# Binder mutations against a DUF4326 domain-containing protein

The target was a DUF4326 domain-containing protein from Pseudomonadota.

Target sequence: MFRGHHKGALVPERVQLSRAKGWRMPENTVKVDRTTKWVNPFVPGKPVPVGPMKGQMVTDKRHAYMLYRSFAPLNPGLMAAARAELAGKNLACWCSKDDPYEDACHAAVLLELANAE

Starting minibinder sequence: GTIVRRSVSKTAKGRRREVTLILELDPDGKTVTLTNTLTITDKNGKTREYTVTITFPKEDAKAYLRRFEKLYGLPPSKEEDQRLAAIIARNQ

The two are predicted to dock like this:
């Protein structure tokens, strides 16, 4: 059971990066986009590059999200780093927040990893 | 024997999210296959299901199960740990 992460002022949440003039990244926010070590290695339109799922084609962003969600717990270094560096912080990426079906972004997985009990 | 763990929560947009983890010893007796299924149910009751499988040495199964339990907020279970040990030992 996960604690709620978007209720109240203390809940870390996903932030969408913007190039709009005047936009500024909120306080207590860390970038987790493809320019950082937090990048999702599963890229829509490309095969899984390594590991037991190597060779599977990554079909879309939701598939990439599910692969990341399934692989991340197998990486204790990632889990330790997320807890040490990202706990309690908002996470910023370019993924749209307007997804009508789910929060299907690797940043959502990082929020869960960083803030899991 | 089969290990099954289930977690129900809400997505950021309030949709029902169910995660099911299934671990089974493979026929070769050396590896375990973990099946990770995510089911999202919208406000109209329509569901979408995503499944990924991962195969790894049986010696790693307890550590991996523990990590998935932590991610999904599932408390450790002595019963499931004992079941896992028995499953791993079955082909001795």
């Amino acid at each position: 059971m996960f604690r709620g992460h978007h209720k109240g002022a203390l809940v870390p949440e996903r932030v969408q990066l913007s190039r709009a003039k005047g936009w500024r990244m909120p306080e207590n926010t860390v970038k987790v986009d493809r320019t950082t070590k937090w990048v999702n290695p599963f890229v829509p339109g490309k095969p899984v590059p390594v590991g037991p799922m190597k060779g599977q084609m990554v079909t879309d962003k939701r598939h990439a999200y599910m692969l990341y969600r399934s692989f991340a717990p197998l990486n204790p270094g990632l889990m330790a780093a997320a807890r040490a560096e990202l706990a309690g912080k908002n996470l910023a990426c370019w993924c749209s927040k307007d997804d009508p079906y789910e929060d299907a972004c690797h940043a959502a997985v990082l929020l869960e990893l960083a803030n899991a009990e | 024997g089969t290990i099954v763990r289930r977690s129900v929560s809400k997505t950021a947009k309030g949709r029902r999210r169910e995660v099911t983890l299934i671990l089974e010893l493979d026929p070769d007796g050396k590896t375990v296959t973990l099946t990770n299924t995510l089911t999202i149910t919208d406000k109209n009751g329509k569901t979408r299901e995503y499944t990924v499988t991962i195969t790894f040495p049986k010696e790693d199964a307890k550590a991996y199960l523990r990590r998935f339990e932590k991610l999904y907020g599932l408390p450790p279970s002595k019963e499931e740990d004992q079941r896992l040990a028995a499953i791993i030992a079955r082909n001795q």

All structures and effects on binding were computed, not measured.

## 1. Ala12→Pro and Tyr72→Phe

The Ala12→Pro, Tyr72→Phe mutant was predicted to bind far better than the start and became the working design. In a binder loop, Ala12 had only grazed target Asp103, and proline made no lasting contact. In the binder's first helix, Phe72 lay against target Arg69 as tyrosine had. Binder Phe56 gained contact with target Leu74, and binder Tyr64 a hydrogen bond to the backbone of target Ser70, while binder Val52 and Ile54 each lost a contact. Loop stiffening or removal of the hydroxyl may have helped, but neither mutation was tested alone.

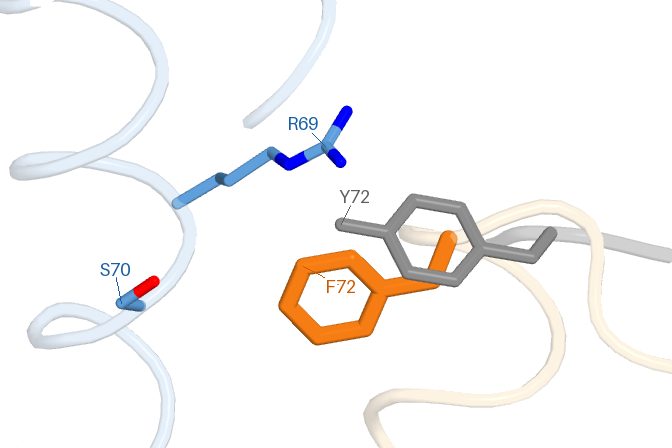
Tyr72→Phe beside target Arg69 and Ser70, with the old binder laid onto the new pose, the old side chain gray, the new one orange and target residues blue. Each close-up shows one of several predicted models, with close polar atoms joined by dashes; only those that persist from model to model count as bonds in the text.

## 2. Leu71→Phe

Leu71→Phe led to a large loss of predicted affinity. From the binder's first helix, Leu71 had rested against target Glu112. The mutant could not be placed reliably on the target, perhaps because the rigid ring was too bulky there.

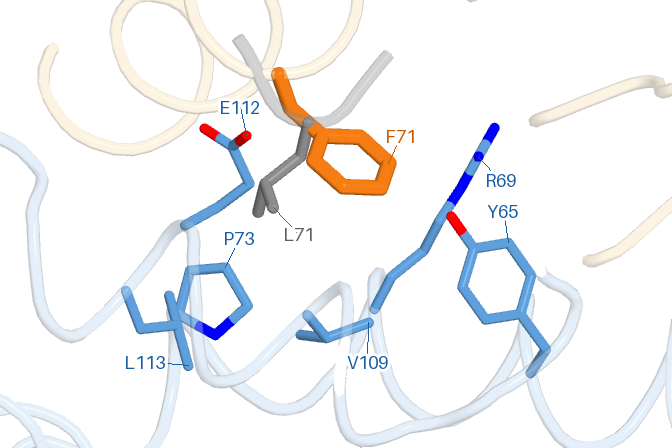
Leu71→Phe laid onto the earlier design's pose, near target Pro73, Glu112 and Leu113.

## 3. Ile54→Arg

Ile54→Arg made the binder's modelled binding far worse. Ile54, on the binder's fourth strand, had packed against target Ser70 and Phe71, and arginine left no dependable binding mode. A long, charged side chain probably suited this largely nonpolar spot poorly.

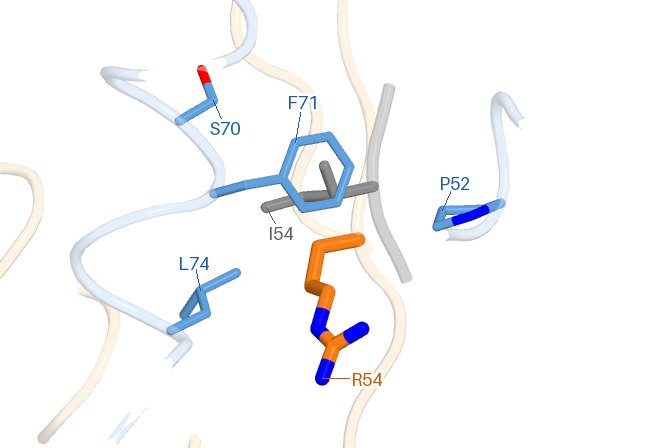
Ile54→Arg with target Pro52, Ser70, Phe71 and Leu74.

## 4. Phe68→Leu

When Phe68→Leu was made, predicted binding went down. Both side chains reached target Pro73 from the binder's first helix. Aromatic rings stack well on proline, so leucine may have made a poorer version of the same contact.

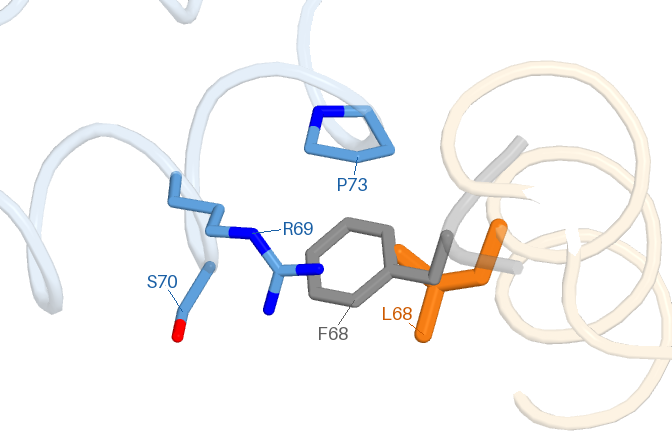
Phe68→Leu with target Arg69, Ser70 and Pro73.

## 5. Thr11→Leu and Tyr64→Leu

With Thr11→Leu and Tyr64→Leu, the binder was expected to grip the target far worse. Thr11, on its first strand, had touched target Tyr101. Tyr64, on its first helix, had covered target Ser70, Pro73 and Leu74 and hydrogen-bonded to the Ser70 backbone. The mutant's placement was uncertain. Losing that ring and hydroxyl was a plausible cause, though the two mutations were not separated.

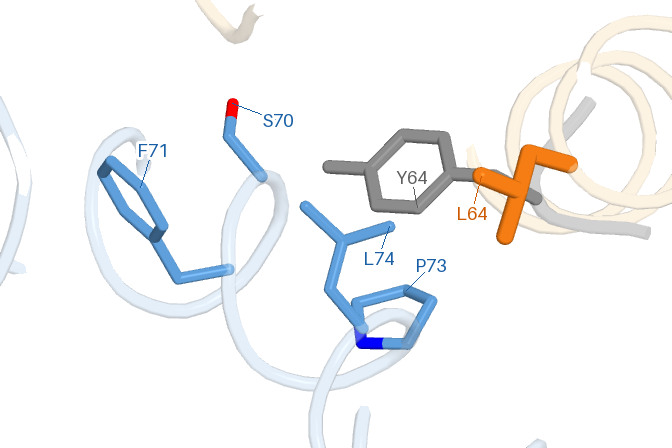
Tyr64→Leu with target Ser70, Phe71, Pro73 and Leu74.

## 6. Phe56→Lys

The Phe56→Lys mutant was predicted to bind far worse and was dropped. Phe56, on the binder's fourth strand, had lain against target Leu74. No convincing complex emerged with lysine, whose charged tip was presumably a poor partner for leucine.

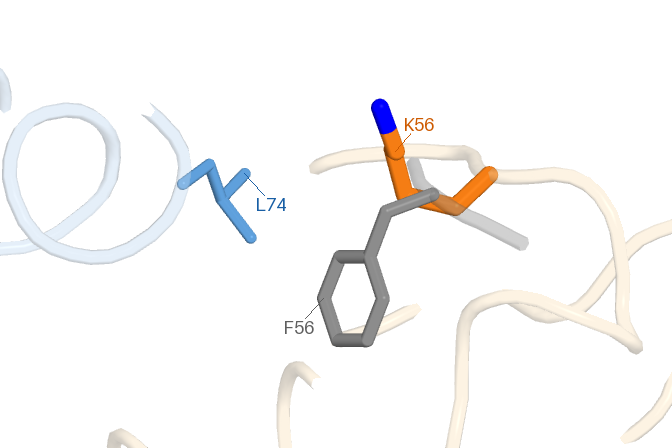
Phe56→Lys beside target Leu74.

## 7. Ile54→Val

Ile54→Val brought a large loss of predicted affinity. Valine still touched target Ser70 and Phe71, but binder Tyr50 lost contact with target Met66, and binder Arg17 moved away from the like charge of target Arg69. One carbon fewer may have loosened the packing, although the contacts hardly explained so large a fall.

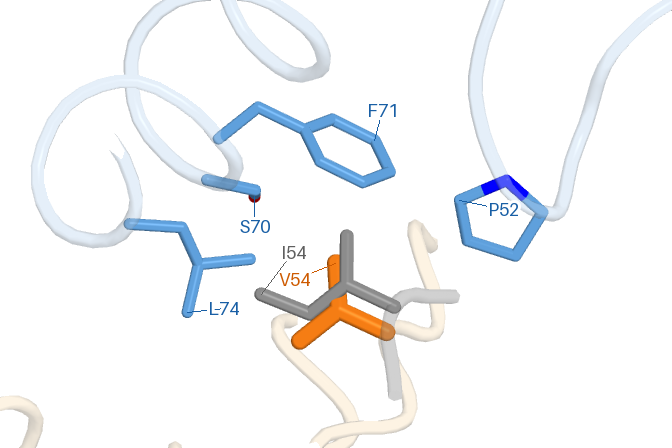
Ile54→Val with target Pro52, Ser70, Phe71 and Leu74.

## 8. Leu71→Asn

Leu71→Asn made the binder bind better in the model, and this mutant became the working design. Leucine had touched target Glu112, whereas asparagine lay against target Leu113. Binder Arg17 regained a salt bridge to Glu112 that the starting design had made, and binder Phe72 reached Leu113. A more compact residue may have let these neighbours settle closer.

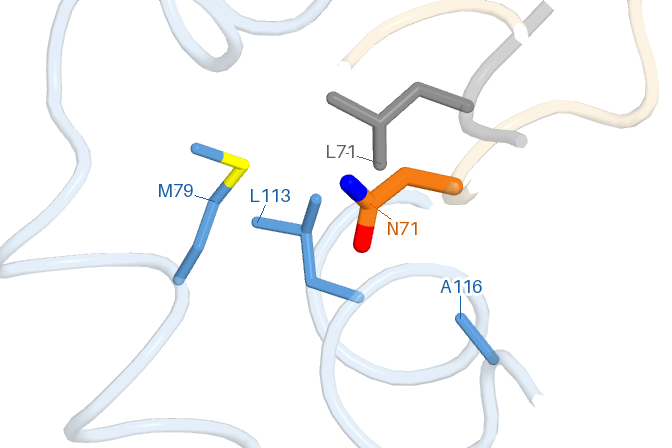
Leu71→Asn with target Met79, Leu113 and Ala116, the old binder laid onto the new pose.

## 9. Leu34→Ile

Once Leu34→Ile was made, computed binding fell steeply. Leu34, on the binder's third strand, had no persistent target contact, yet the mutant could not be docked with confidence. The contacts did not explain this; the altered branching might have disturbed the binder's own packing.

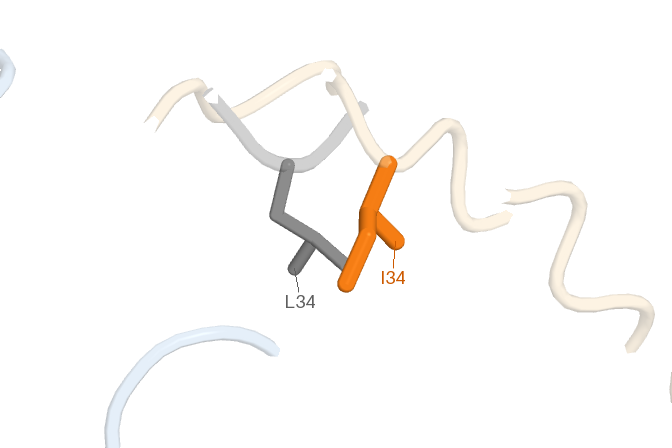
Leu34→Ile, with no target residue close enough to be drawn.

## 10. Asp42→Leu and Ile54→Val

With Asp42→Leu and Ile54→Val, the predicted grip was far weaker. On the binder's third strand, Leu42 touched target Tyr101 as aspartate had. Val54 kept target Phe71 but lost Ser70. Ile54→Val had already been very costly alone, so the effect of Asp42→Leu remained unclear.

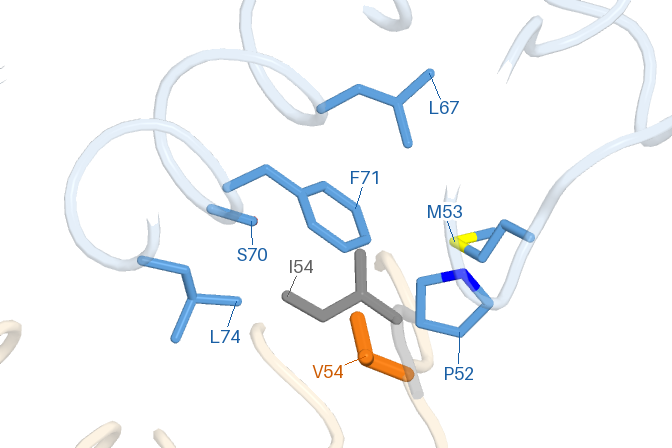
Ile54→Val with target Met53, Leu67, Ser70 and Phe71.

## 11. Tyr64→Phe and Asn71→Val

The Tyr64→Phe, Asn71→Val mutant was predicted to bind far worse and was set aside. Phenylalanine removed the hydroxyl from binder Tyr64, which had hydrogen-bonded to the backbone of target Ser70, and valine replaced the amide beside target Leu113. No reliable pose remained. Both mutants lacking Tyr64 had now fared badly, hinting that the hydroxyl mattered, but each carried a second mutation.

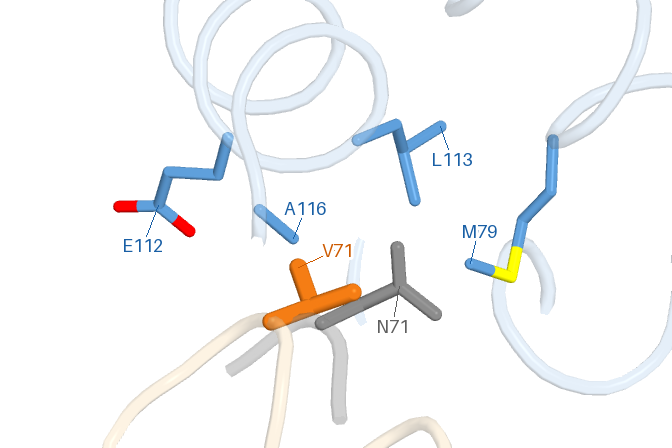
Asn71→Val with target Met79, Glu112, Leu113 and Ala116.

## 12. Val52→Ala

Val52→Ala gave a gain in predicted affinity and was carried into the working design. From the binder's fourth strand, alanine touched target Met66 and Leu67 just as valine had, and binder Arg48 picked up contact with target Arg62. The smaller side chain may have let the strand sit closer to this target helix.

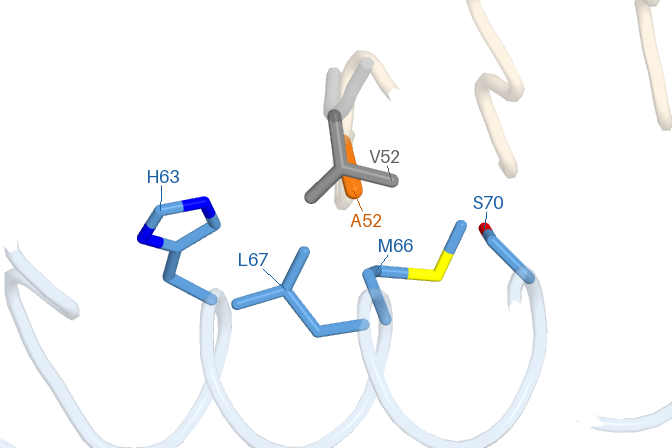
Val52→Ala with target His63, Met66, Leu67 and Ser70.

## 13. Ile54→Leu and Asn71→Val

Ile54→Leu and Asn71→Val together left modelled binding about the same, and neither was kept. Leu54 retained target Met53 and Ser70 but lost Phe71. Val71 added target Glu112 to the Leu113 and Ala116 contacts that asparagine now made. Binder Lys13 gained target Glu102 while binder Tyr50 lost it, and binder Phe72 lost target Val109 and Leu113. These shifts may have balanced out.

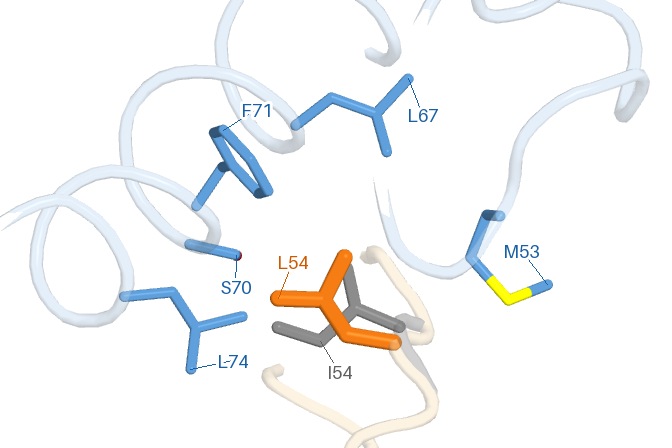
Ile54→Leu with target Met53, Leu67, Ser70 and Phe71.

## 14. Ala52→Val and Phe56→Tyr

When Ala52→Val and Phe56→Tyr were made, predicted binding dropped sharply. Binder Ala52 had touched target Met66 and Leu67, and binder Phe56 target Leu74, but the mutant had no trustworthy pose. Restoring valine undid the previous gain, yet the design from mutant 8 had docked with Val52 and differed from this one only at position 56. That pointed to the added hydroxyl, perhaps unwelcome near Leu74.

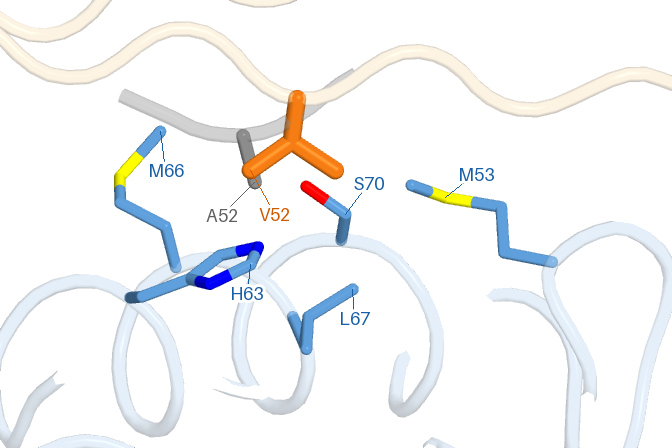
Ala52→Val with target His63, Met66, Leu67 and Ser70.

## 15. Ile54→Leu

With Ile54→Leu alone, the binder was predicted to grip about as well as the working design, which kept isoleucine. Leucine again held target Met53 and Ser70 and gave up Phe71, so equal nonpolar bulk seemed to be enough. Comparison with mutant 13 suggested that Asn71→Val was also roughly neutral, casting more suspicion on Tyr64→Phe in mutant 11.

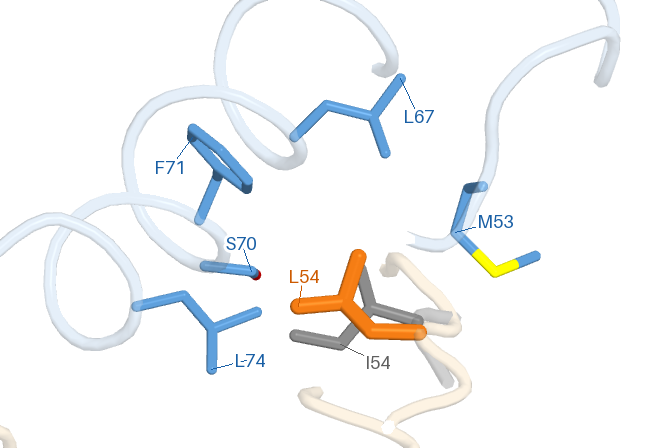
Ile54→Leu with target Met53, Ser70, Phe71 and Leu74.

## 16. Arg17→Leu

The Arg17→Leu mutant was predicted to bind far worse and was discarded. From the binder's second strand, Arg17 had formed a salt bridge with target Glu112 despite lying near target Arg69. Leucine held no stable contact, and the binder shifted. Binder Asp42 lost target Tyr101, and binder Arg48 lost both target Arg62 and a salt bridge to target Asp99. The Arg17 bridge probably helped set the binder's position, outweighing any repulsion from Arg69.

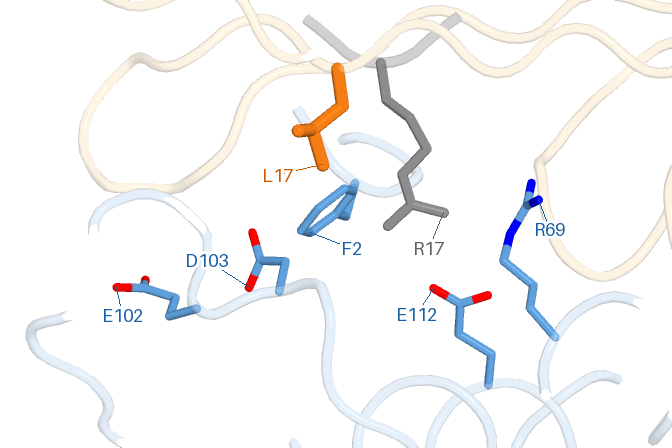
Arg17→Leu with target Arg69, Glu102, Asp103 and Glu112.

## 17. Ala52→Phe

Ala52→Phe caused a large loss of predicted affinity. Where binder Ala52 had fitted against target Met66 and Leu67, phenylalanine yielded no credible complex. Alanine had also outperformed valine, so space here appeared tight.

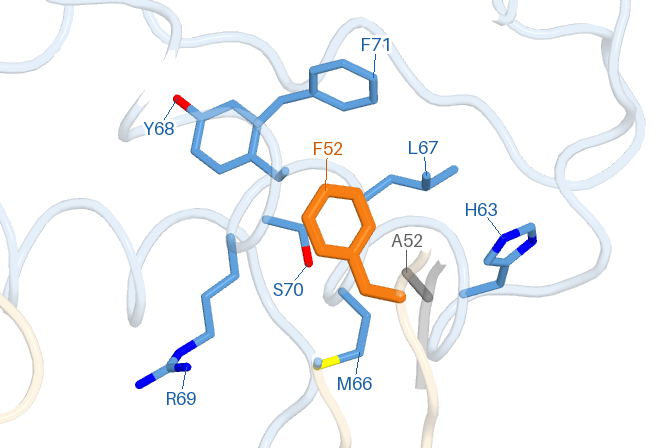
Ala52→Phe laid onto the earlier design's pose, near target Met66, Leu67 and Ser70.

## 18. Ile54→Ser

Ile54→Ser made computed binding far worse. Binder Ile54 had touched target Met53, Ser70 and Phe71, and the serine mutant could not be positioned reliably. Small and polar, serine likely left this patch unfilled, in keeping with the loss seen for valine.

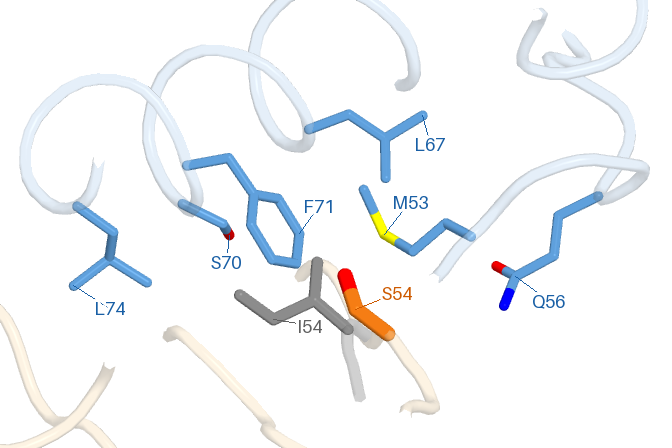
Ile54→Ser with target Met53, Leu67, Ser70 and Phe71.

## 19. Lys10→Arg

When Lys10→Arg was made, predicted binding stayed about level, and the mutation was not kept. Neither residue made sustained target contact from the binder's first strand, and the charge was unchanged. Binder Leu38 gained contact with target Glu102 and binder Thr55 with target Pro52, without evident benefit.

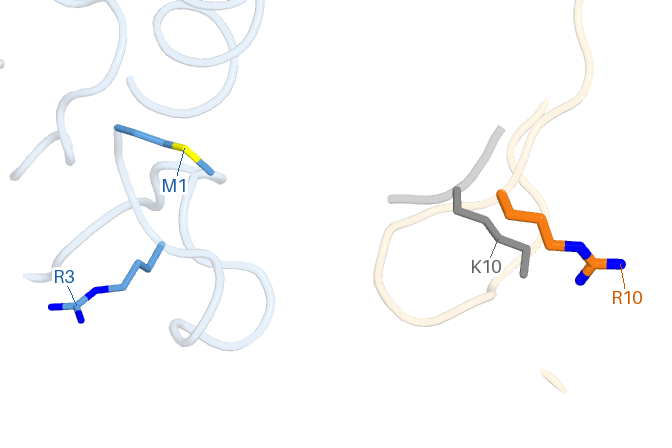
Lys10→Arg with target Met1 and Arg3.

## The final design and what the target favored

The best design was mutant 12, carrying Ala12→Pro, Val52→Ala, Leu71→Asn and Tyr72→Phe. It was predicted to bind far better than the start, with a confidently modelled interface.

Final sequence: GTIVRRSVSKTPKGRRREVTLILELDPDGKTVTLTNTLTITDKNGKTREYTATITFPKEDAKAYLRRFEKNFGLPPSKEEDQRLAAIIARNQ

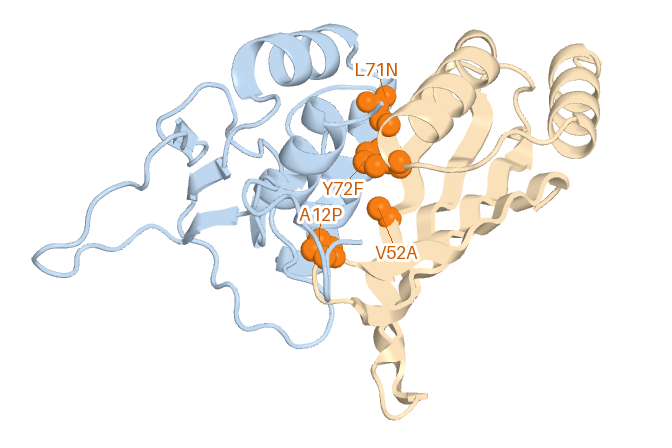
The final complex, with the target pale blue, the binder pale orange and side chains that differ from the start as orange spheres.

The predictions favored close, largely nonpolar packing along the target surface from Met66 to Leu74. On the binder's fourth strand, that meant a small alanine at 52, isoleucine or leucine at 54, and phenylalanine at 56. On its first helix, they favored phenylalanine at 68 against target Pro73 and probably tyrosine at 64, bonded to the backbone of target Ser70. Near target Leu113 and Ala116, position 71 suited a compact residue, asparagine or apparently valine. Binder Phe72 spanned target Arg69, Pro73, Val109, Glu112 and Leu113, though its benefit was never separated from that of Pro12.

Among polar contacts, the predictions most clearly favored binder Arg17 paired with target Glu112. The final model also had hydrogen bonds from binder Lys13 and Arg15 to the backbone of the target's Asp99–Pro100 loop, and a salt bridge from binder Arg48 to Asp99, none tested by mutating those residues.

The predictions argued against a large ring at binder position 52 or 71, a smaller or charged residue at 54, a charge or hydroxyl at 56, and removal of Arg17 or the ring at 68. They also favored leaving binder Leu34 alone, even though it made no steady contact with the target.